The target is the MRH domain of glucosidase 2 subunit beta from Mycosarcoma maydis.

Target sequence: NKCFSKDMGEYTYEYCFFGRATQIPNNGGAQISLGTFTNFNPKHDKSADEDAYWLQQIYARGQKCWNGPERSAIVDLECSTENKVLDVFEAEKCIYSIKVATPAVCFP

Starting nanobody, numbered sequentially: QLQLVESGGGLVQAGGSLRLSCTASGSALHMGWFRQGPGKEREFVAVINVGDQDTYYVDSVKGRFTISRDNAKNTLYLQMNSLKSEDTAVYYCAAFIFRRRAAQYWGKGTRVTVSS

Modelled complex:
Amino acid sequence: NKCFSKDMGEYTYEYCFFGRATQIPNNGGAQISLGTFTNFNPKHDKSADEDAYWLQQIYARGQKCWNGPERSAIVDLECSTENKVLDVFEAEKCIYSIKVATPAVCFP
Amino acid sequence: QLQLVESGGGLVQAGGSLRLSCTASGSALHMGWFRQGPGKEREFVAVINVGDQDTYYVDSVKGRFTISRDNAKNTLYLQMNSLKSEDTAVYYCAAFIFRRRAAQYWGKGTRVTVSS
Repeated sequence: NKCFSKDMGEYTYEYCFFGRATQIPNNGGAQISLGTFTNFNPKHDKSADEDAYWLQQIYARGQKCWNGPERSAIVDLECSTENKVLDVFEAEKCIYSIKVATPAVCFP
Repeated sequence: QLQLVESGGGLVQAGGSLRLSCTASGSALHMGWFRQGPGKEREFVAVINVGDQDTYYVDSVKGRFTISRDNAKNTLYLQMNSLKSEDTAVYYCAAFIFRRRAAQYWGKGTRVTVSS
């Protein structure tokens, strides 16, 4: 179980590698599923730097938003010596962007 | 190009066991199993990180399925115990590469049918 979290004030966000992504209200309310791992996005492309490459993970079938879709998350993975959630934001209504650093995607 | 060949599918009674194999022609960072049941979307089952051997499972198979890899034979396994009718599906081996181009590769699948 490889899970890491980031406290972002109102919420703590927990990301589990190939597992679930969860929004946890810091006030003690019910946890909100942002989805579970479903697939990689093979069309994910690099920044302007042509040698960079990372698959995005797709987390889907999260808790349905009020007046919106089921929550989902797109997770960008980058190689690092540490496991860390770098950033979380709601890029579109009920669609989250999560940036994660992890040695699990490093190549020798 | 990475080639993946699955084997080991078949007909088995509920409660029984089956072992799937997948032989790979090259290296990947992650290898795993997905499945597609009748009339359903393909879903994640299990994955192993080739480097550190960490494993991850969808909740519905935890405690019943075990993914493993024989590095010498470049072969991925899925041991399926306590099989249920809902495990009936075509099982696909997959490999994921994080190199100059992100890529995923799929085998042709092996059918598992669980009878009651």

All structures and binding effects described here are computed, and none has been measured.

## Design 1: L29V, F96N

In the starting binder, L29 rests against target V105 and F107, and F96 against target F40. Replacing both leaves predicted binding about the same, so the start remains the working design. The nanobody docks differently, with V29 on target F18 and F37 and N96 on target F18. The new arrangement may compensate for the old contacts, so the tie does not show that they are dispensable.

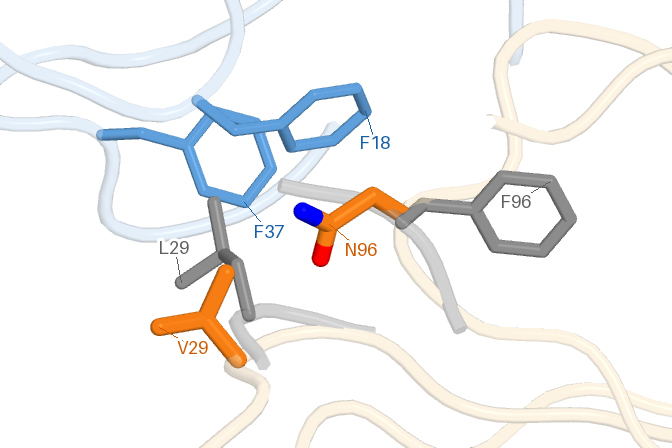
L29V and F96N with target F18 and F37, the old binder laid onto the new pose; close-ups show old side chains in gray, new ones in orange and target residues in blue. These views use one predicted model apiece and draw its polar contacts as dashes; the text counts only contacts that most of the models share.

## Design 2: F96W, R99L

Binder F96 contacts target F40, while R99 only grazes target F107. This pair is predicted to weaken binding and is dropped. No reliable docking emerges, so there are no new contacts to interpret. Tryptophan may be too bulky at 96, but losing the arginine could also matter.

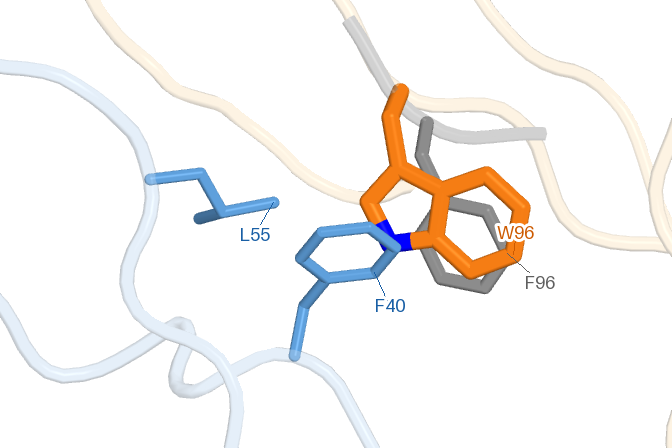
F96W with target F40 and L55.

## Design 3: H30W, N49K, R99Y

Binder H30 lies against target F17 and F18, N49 hydrogen-bonds to the backbone of target A104, and R99 brushes target F107. The three replacements are predicted to strengthen binding greatly, and this becomes the working design.

In a shifted pose, W30 reaches target F40 and F107 as well as F17 and F18. K49 hydrogen-bonds to the target backbone at A104 and C106 and lies along F107, while Y99 meets target D51. Binder E41 gains a salt bridge to target R61, as binder D52 and D54 lose theirs to target K2. The larger ring plausibly fills the phenylalanine cluster better, and lysine has more reach than asparagine, but no single replacement can take the credit.

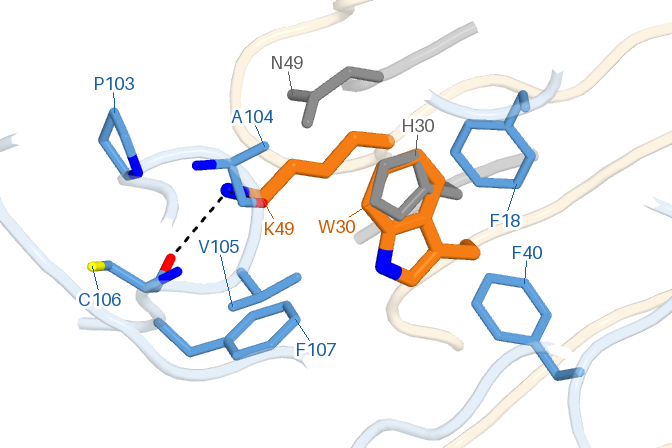
H30W and N49K with target F18, F40 and P103 through F107.

## Design 4: K49F, F96V, R100S

Binder K49 holds the target backbone at A104 and C106, F96 touches target F40, and R100 skims target S47 and E50. The result is predicted to bind more weakly and is set aside. The pose shifts, putting F49 against target F18 and A104 and V96 against target W54, with S100 making no lasting contact. Phenylalanine cannot supply lysine's hydrogen bonds, which may contribute, as may the lost salt bridge from binder E41 to target R61.

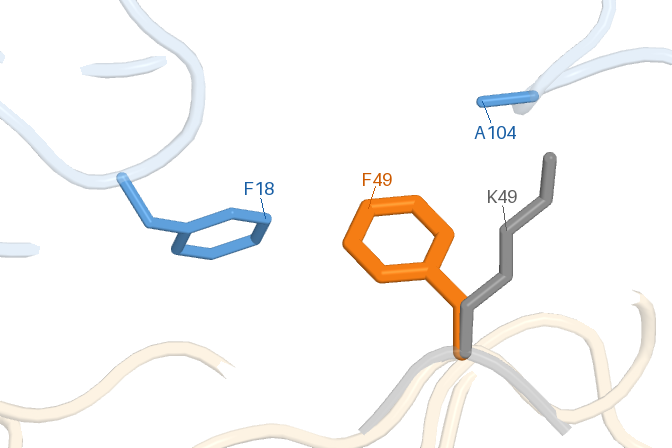
K49F with target F18 and A104, the old binder laid onto the new pose.

## Design 5: L29I, W30K, I97L

Binder L29 touches target F107, W30 sits among target F17, F18, F40 and F107, and I97 has no consistent partner. This combination is computed to be strongly unfavorable and is not kept. The binder can no longer be placed with confidence. The likeliest cause is W30K, which would put a charge in a hydrophobic cluster, since the other replacements are conservative.

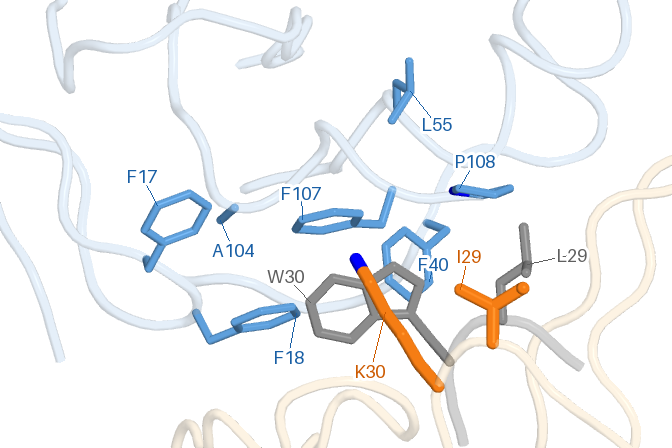
W30K and L29I with target residues including F17, F18, F40 and F107.

## Design 6: V47Y, K49I, Q104W

Binder V47 contacts target F18, and K49 bonds to the target backbone at A104 and C106. Binder Q104 hydrogen-bonds to target N39 and the F40 backbone, and touches P42. Predicted binding is much weaker, so the working design stands.

The nanobody adopts a different pose: Y47 meets target F37 and the T38 backbone, I49 meets target F18, and W104 meets target F18, F40 and W54. Added bulk and the loss of the original hydrogen bonds may disfavor the earlier fit, and the new aromatic contacts apparently do not compensate.

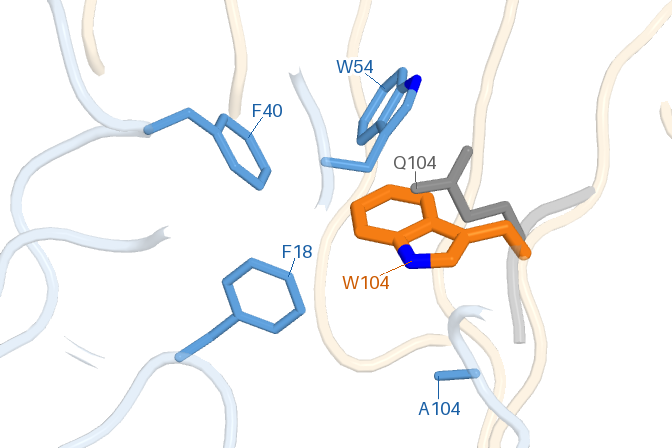
Q104W with target F18, F40, W54 and A104, the old binder laid onto the new pose.

## Design 7: V47L, F98L

Binder V47 sits on target F18, and F98 on target F40 and L55. Together these replacements are predicted to weaken binding, and neither is retained. L47 keeps target F18 and adds F40, whereas L98 trades its former partners for target W54. That suggests the cost lies at 98, where leucine lacks the ring's broad face.

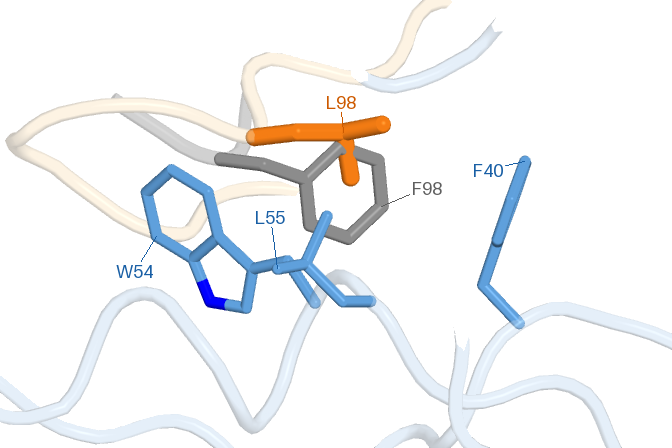
F98L with target F40, W54 and L55.

## Design 8: Y56F, F98W

Binder Y56 lies against target N1, F17 and F18, and F98 against target F40 and L55. The pair is computed to be unfavorable and is discarded. F56 keeps both phenylalanines but loses target N1, and W98 contacts target L55 and F107, leaving F40. A hydrogen bond to target N1 also passes from the binder's Y57 backbone to its K62. Both sites are still aromatic, so ring shape at 98 or the hydroxyl at 56 may matter.

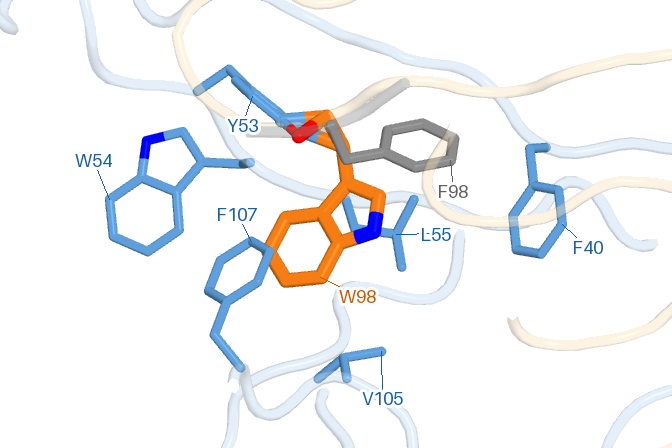
F98W with target F40, Y53, W54, L55, V105 and F107.

## Design 9: W30Y, F96L

Binder W30 spans target F17, F18, F40 and F107, with F96 also on target F40. This design is predicted to bind far more weakly and is dropped. Y30 keeps target F17 and F18 and hydrogen-bonds to the A104 backbone, while L96 touches target F40 and L55. Binder K49 loses its hold on target C106 and F107. Shrinking two neighbors of target F40 at once may leave it poorly covered.

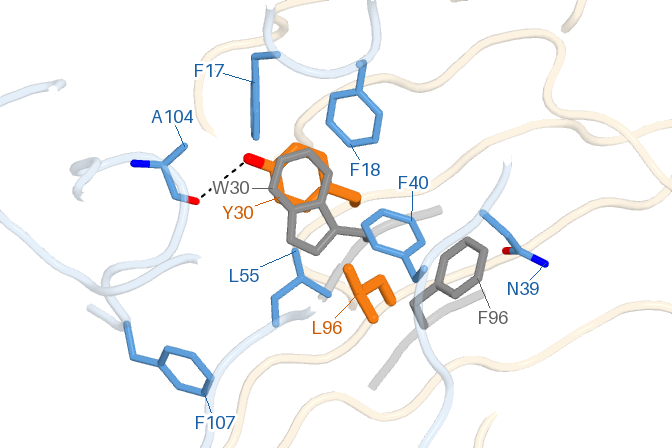
W30Y and F96L with target residues including F17, F18, F40, L55 and A104.

## Design 10: W30Y, K49D, F96I

Here the replacements affect binder W30 in the phenylalanine cluster, K49 on the target backbone at A104 and C106, and F96 on target F40. They are predicted to weaken binding sharply, and none carries forward. In a shifted pose, Y30 touches target F17 and F18, I96 stays on target F40, and D49 finds no stable partner. Aspartate is short and cannot donate hydrogen bonds to backbone carbonyls, a plausible penalty alongside the loss of the ring at 96.

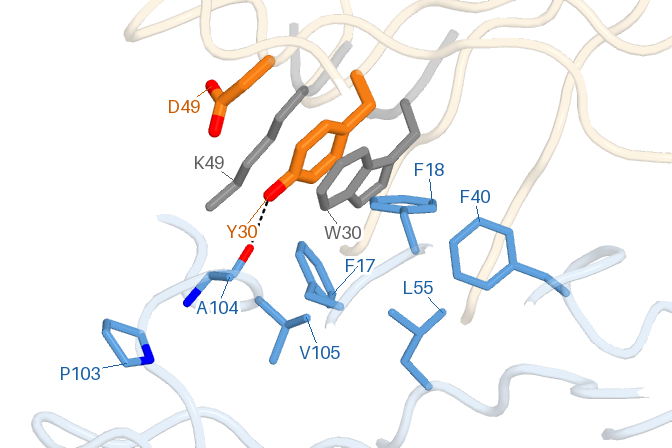
W30Y and K49D with target residues including F17, F18, F40 and A104.

## Design 11: F98L, Y99S, R100P

In this binder loop, F98 contacts target F40 and L55, Y99 contacts target D51, and R100 lightly touches target S47 and E50. The computed effect is unfavorable, leaving the working design unchanged. L98 merely grazes target W54, S99 and P100 make no persistent contact, and binder Q104 loses its bond to the target F40 backbone. The loop appears to disengage, perhaps through smaller side chains or proline's constraint on the backbone.

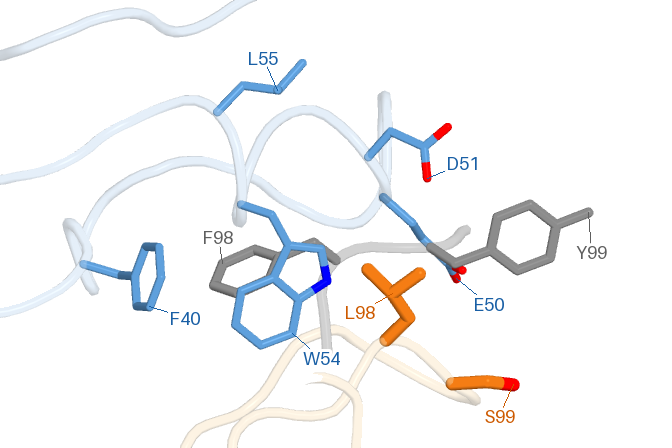
F98L and Y99S with target F40, E50, D51, W54 and L55.

## Design 12: W30Y, I97V

Binder W30 contacts target F17, F18, F40 and F107, while I97 has no regular contact. The variant is predicted to bind more weakly and is not adopted. Y30 bonds to the target A104 backbone but gives up F40 and F107, and V97 remains unengaged. Binder K49 moves from target C106 and F107 toward P103 and A104. Reduced ring coverage may be the cost in this setting, though an indirect effect of I97V cannot be excluded.

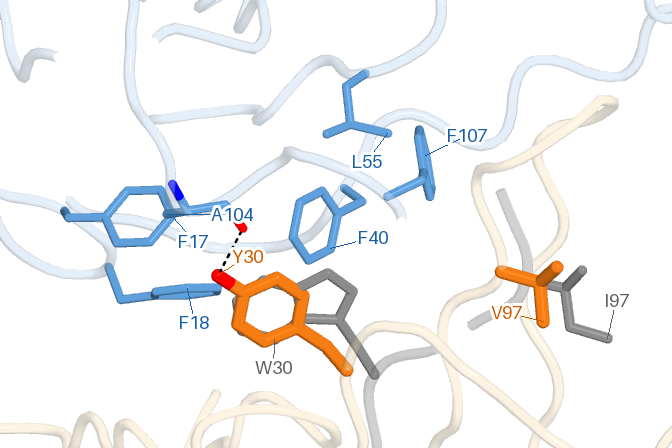
W30Y and I97V with target F17, F18, F40, L55, A104 and F107.

## Design 13: Y99K, R100H, Q104I

Binder Y99 rests on target D51, R100 brushes target S47 and E50, and Q104 hydrogen-bonds to target N39 and the F40 backbone. This set is computed to be highly unfavorable and is rejected. The pose shifts, with K99 on target F107, H100 just reaching target E50 and Y53, and I104 on target F40. Isoleucine cannot replace glutamine's hydrogen bonds, and their loss may help explain why binder W30 also slips off target F40.

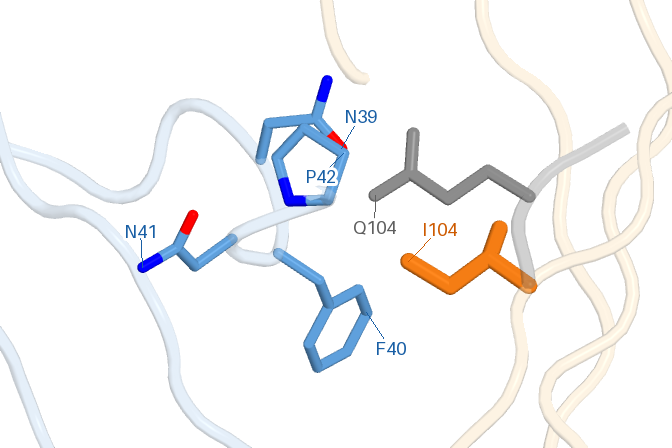
Q104I with target N39, F40, N41 and P42.

## Design 14: V47W, Y56E, F98M

Binder V47 touches target F18, Y56 covers target N1, F17 and F18, and F98 meets target F40 and L55. Replacing all three is predicted to weaken binding severely, so the working design stays. No dependable model of the complex results. Crowding at 47, a charge beside phenylalanines at 56 and the missing ring at 98 are all possible causes.

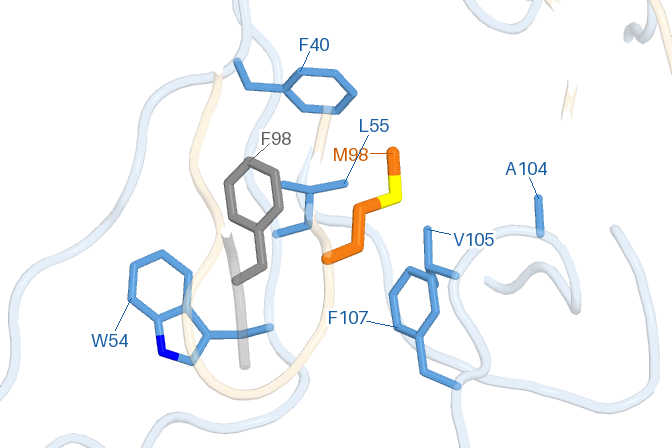
F98M with target F40, W54, L55, A104, V105 and F107.

## Design 15: K49I, Y99F

Binder K49 bonds to the target backbone at A104 and C106 and lies along F107, while Y99 contacts target D51. Much weaker binding is predicted, and the pair is dropped. As the pose shifts, I49 only skims target F17 and F99 moves to target F107. Losing lysine's hydrogen bonds is a reasonable explanation, although the tyrosine hydroxyl disappears in the same step.

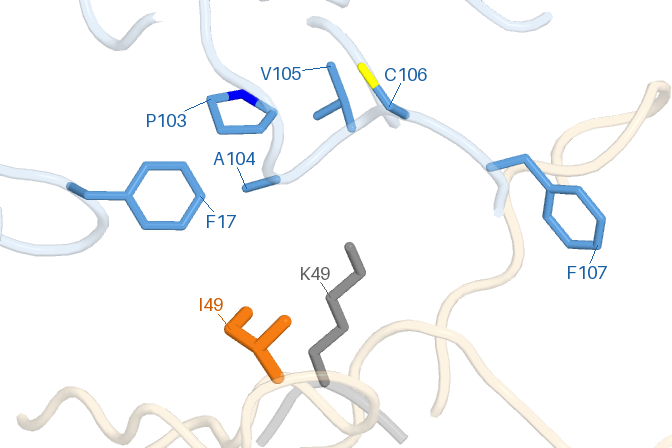
K49I with target F17 and P103 through F107.

## Design 16: L29M, R100L

Binder L29 leans on target F107, and R100 has only glancing contact with target S47 and E50. The replacements are computed to be roughly neutral and are not carried forward. M29 keeps target F107, and L100 has no steady partner. Methionine seems to do leucine's hydrophobic job, while the arginine at 100 appears to add little.

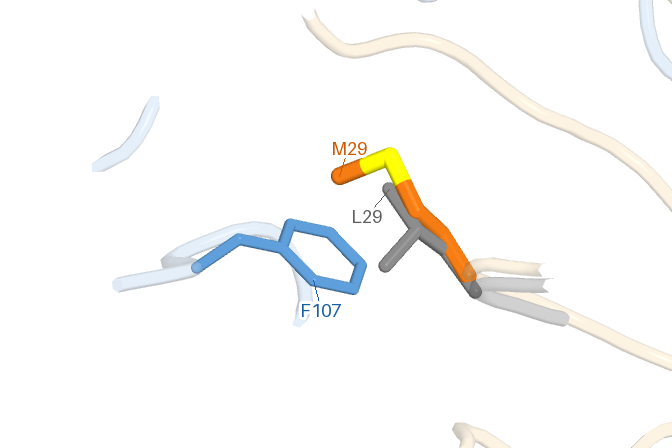
L29M with target F107.

## Design 17: Y56Q, F98L

Binder Y56 lies over target N1, F17 and F18, and F98 over target F40 and L55. With both replaced, the nanobody is predicted to bind much more weakly, and it is set aside. Its placement is too uncertain to assign contacts. The loss exceeds those of the other F98L designs, hinting that the ring at 56 also matters.

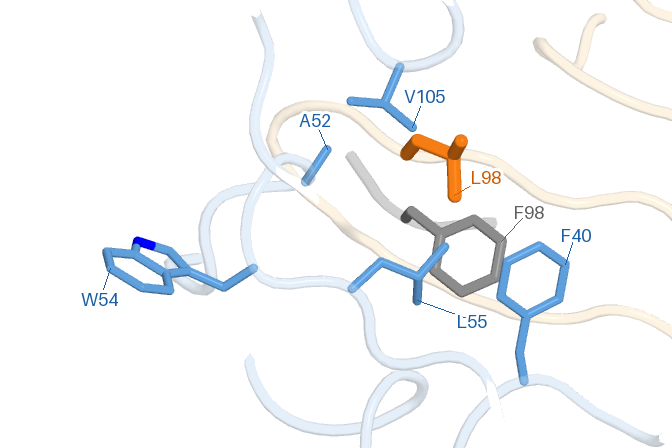
F98L with target F40, A52, W54, L55 and V105.

## Design 18: W30Y, Y99R

Binder W30 sits among target F17, F18, F40 and F107, and Y99 touches target D51. This pair is predicted to strengthen binding and becomes the working design.

The pose shifts. Y30 keeps target F17 and F18 and hydrogen-bonds to the A104 backbone, while R99 lies against target W54 and E78. Binder L29 gains target V105, I97 gains target F107, and D59 forms a salt bridge with target R20. Binder E41 loses target R61, and K49 loses its bond to target A104.

Arginine suits a site with an aromatic ring and an acidic residue. Because every other W30Y design is computed to be unfavorable, the gain may depend on the pose that Y30 and R99 reach together.

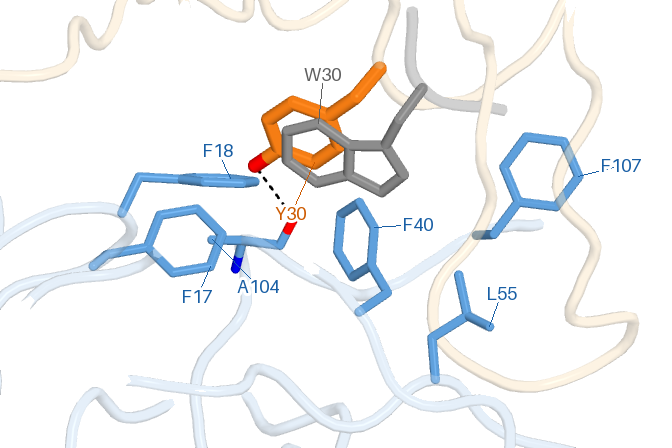
W30Y with target F17, F18, F40, L55, A104 and F107.

## The best design and what the predictions favor

Design 18 ranks highest overall: QLQLVESGGGLVQAGGSLRLSCTASGSALYMGWFRQGPGKEREFVAVIKVGDQDTYYVDSVKGRFTISRDNAKNTLYLQMNSLKSEDTAVYYCAAFIFRRRAAQYWGKGTRVTVSS

It is predicted to bind far more tightly than the start, from which it differs only by H30Y and N49K, since position 99 has returned to arginine.

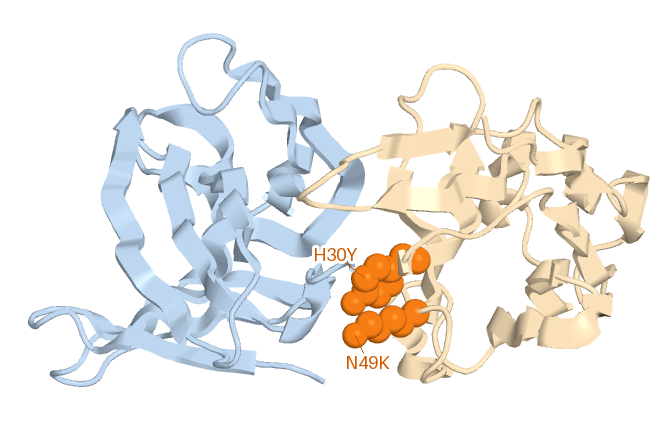
The whole final complex, with the target in pale blue, the binder in pale orange and side chains that differ from the start as orange spheres.

The predictions favor aromatic coverage of target F17, F18 and F40. In the final model, binder Y30, Y56 and F98 share target F17 and F18, while F96 and F98 cover target F40. Binder F98 also reaches target Q57, L77 and V105 and pairs its backbone with that of L55. Binder F34, F44 and V47 extend this hydrophobic surface, and at the edges E43 and D59 form salt bridges with target R61 and R20.

On the binder, the favored choices are phenylalanine at 96 and 98, tyrosine at 56, a small hydrophobic residue at 47 and a large aromatic at 30, best as tyrosine paired with R99. Lysine is favored at 49, although it has no clear contact in the final model to explain this. Position 29 tolerates methionine, and 100 tolerates leucine.

The predictions argue against charges at 30 or 56, resizing the rings at 96 or 98, hydrophobic or acidic residues at 49, and hydrophobic replacements for Q104. Each of these preferences is inferred from combined replacements, so it may change with the neighboring residues and the pose.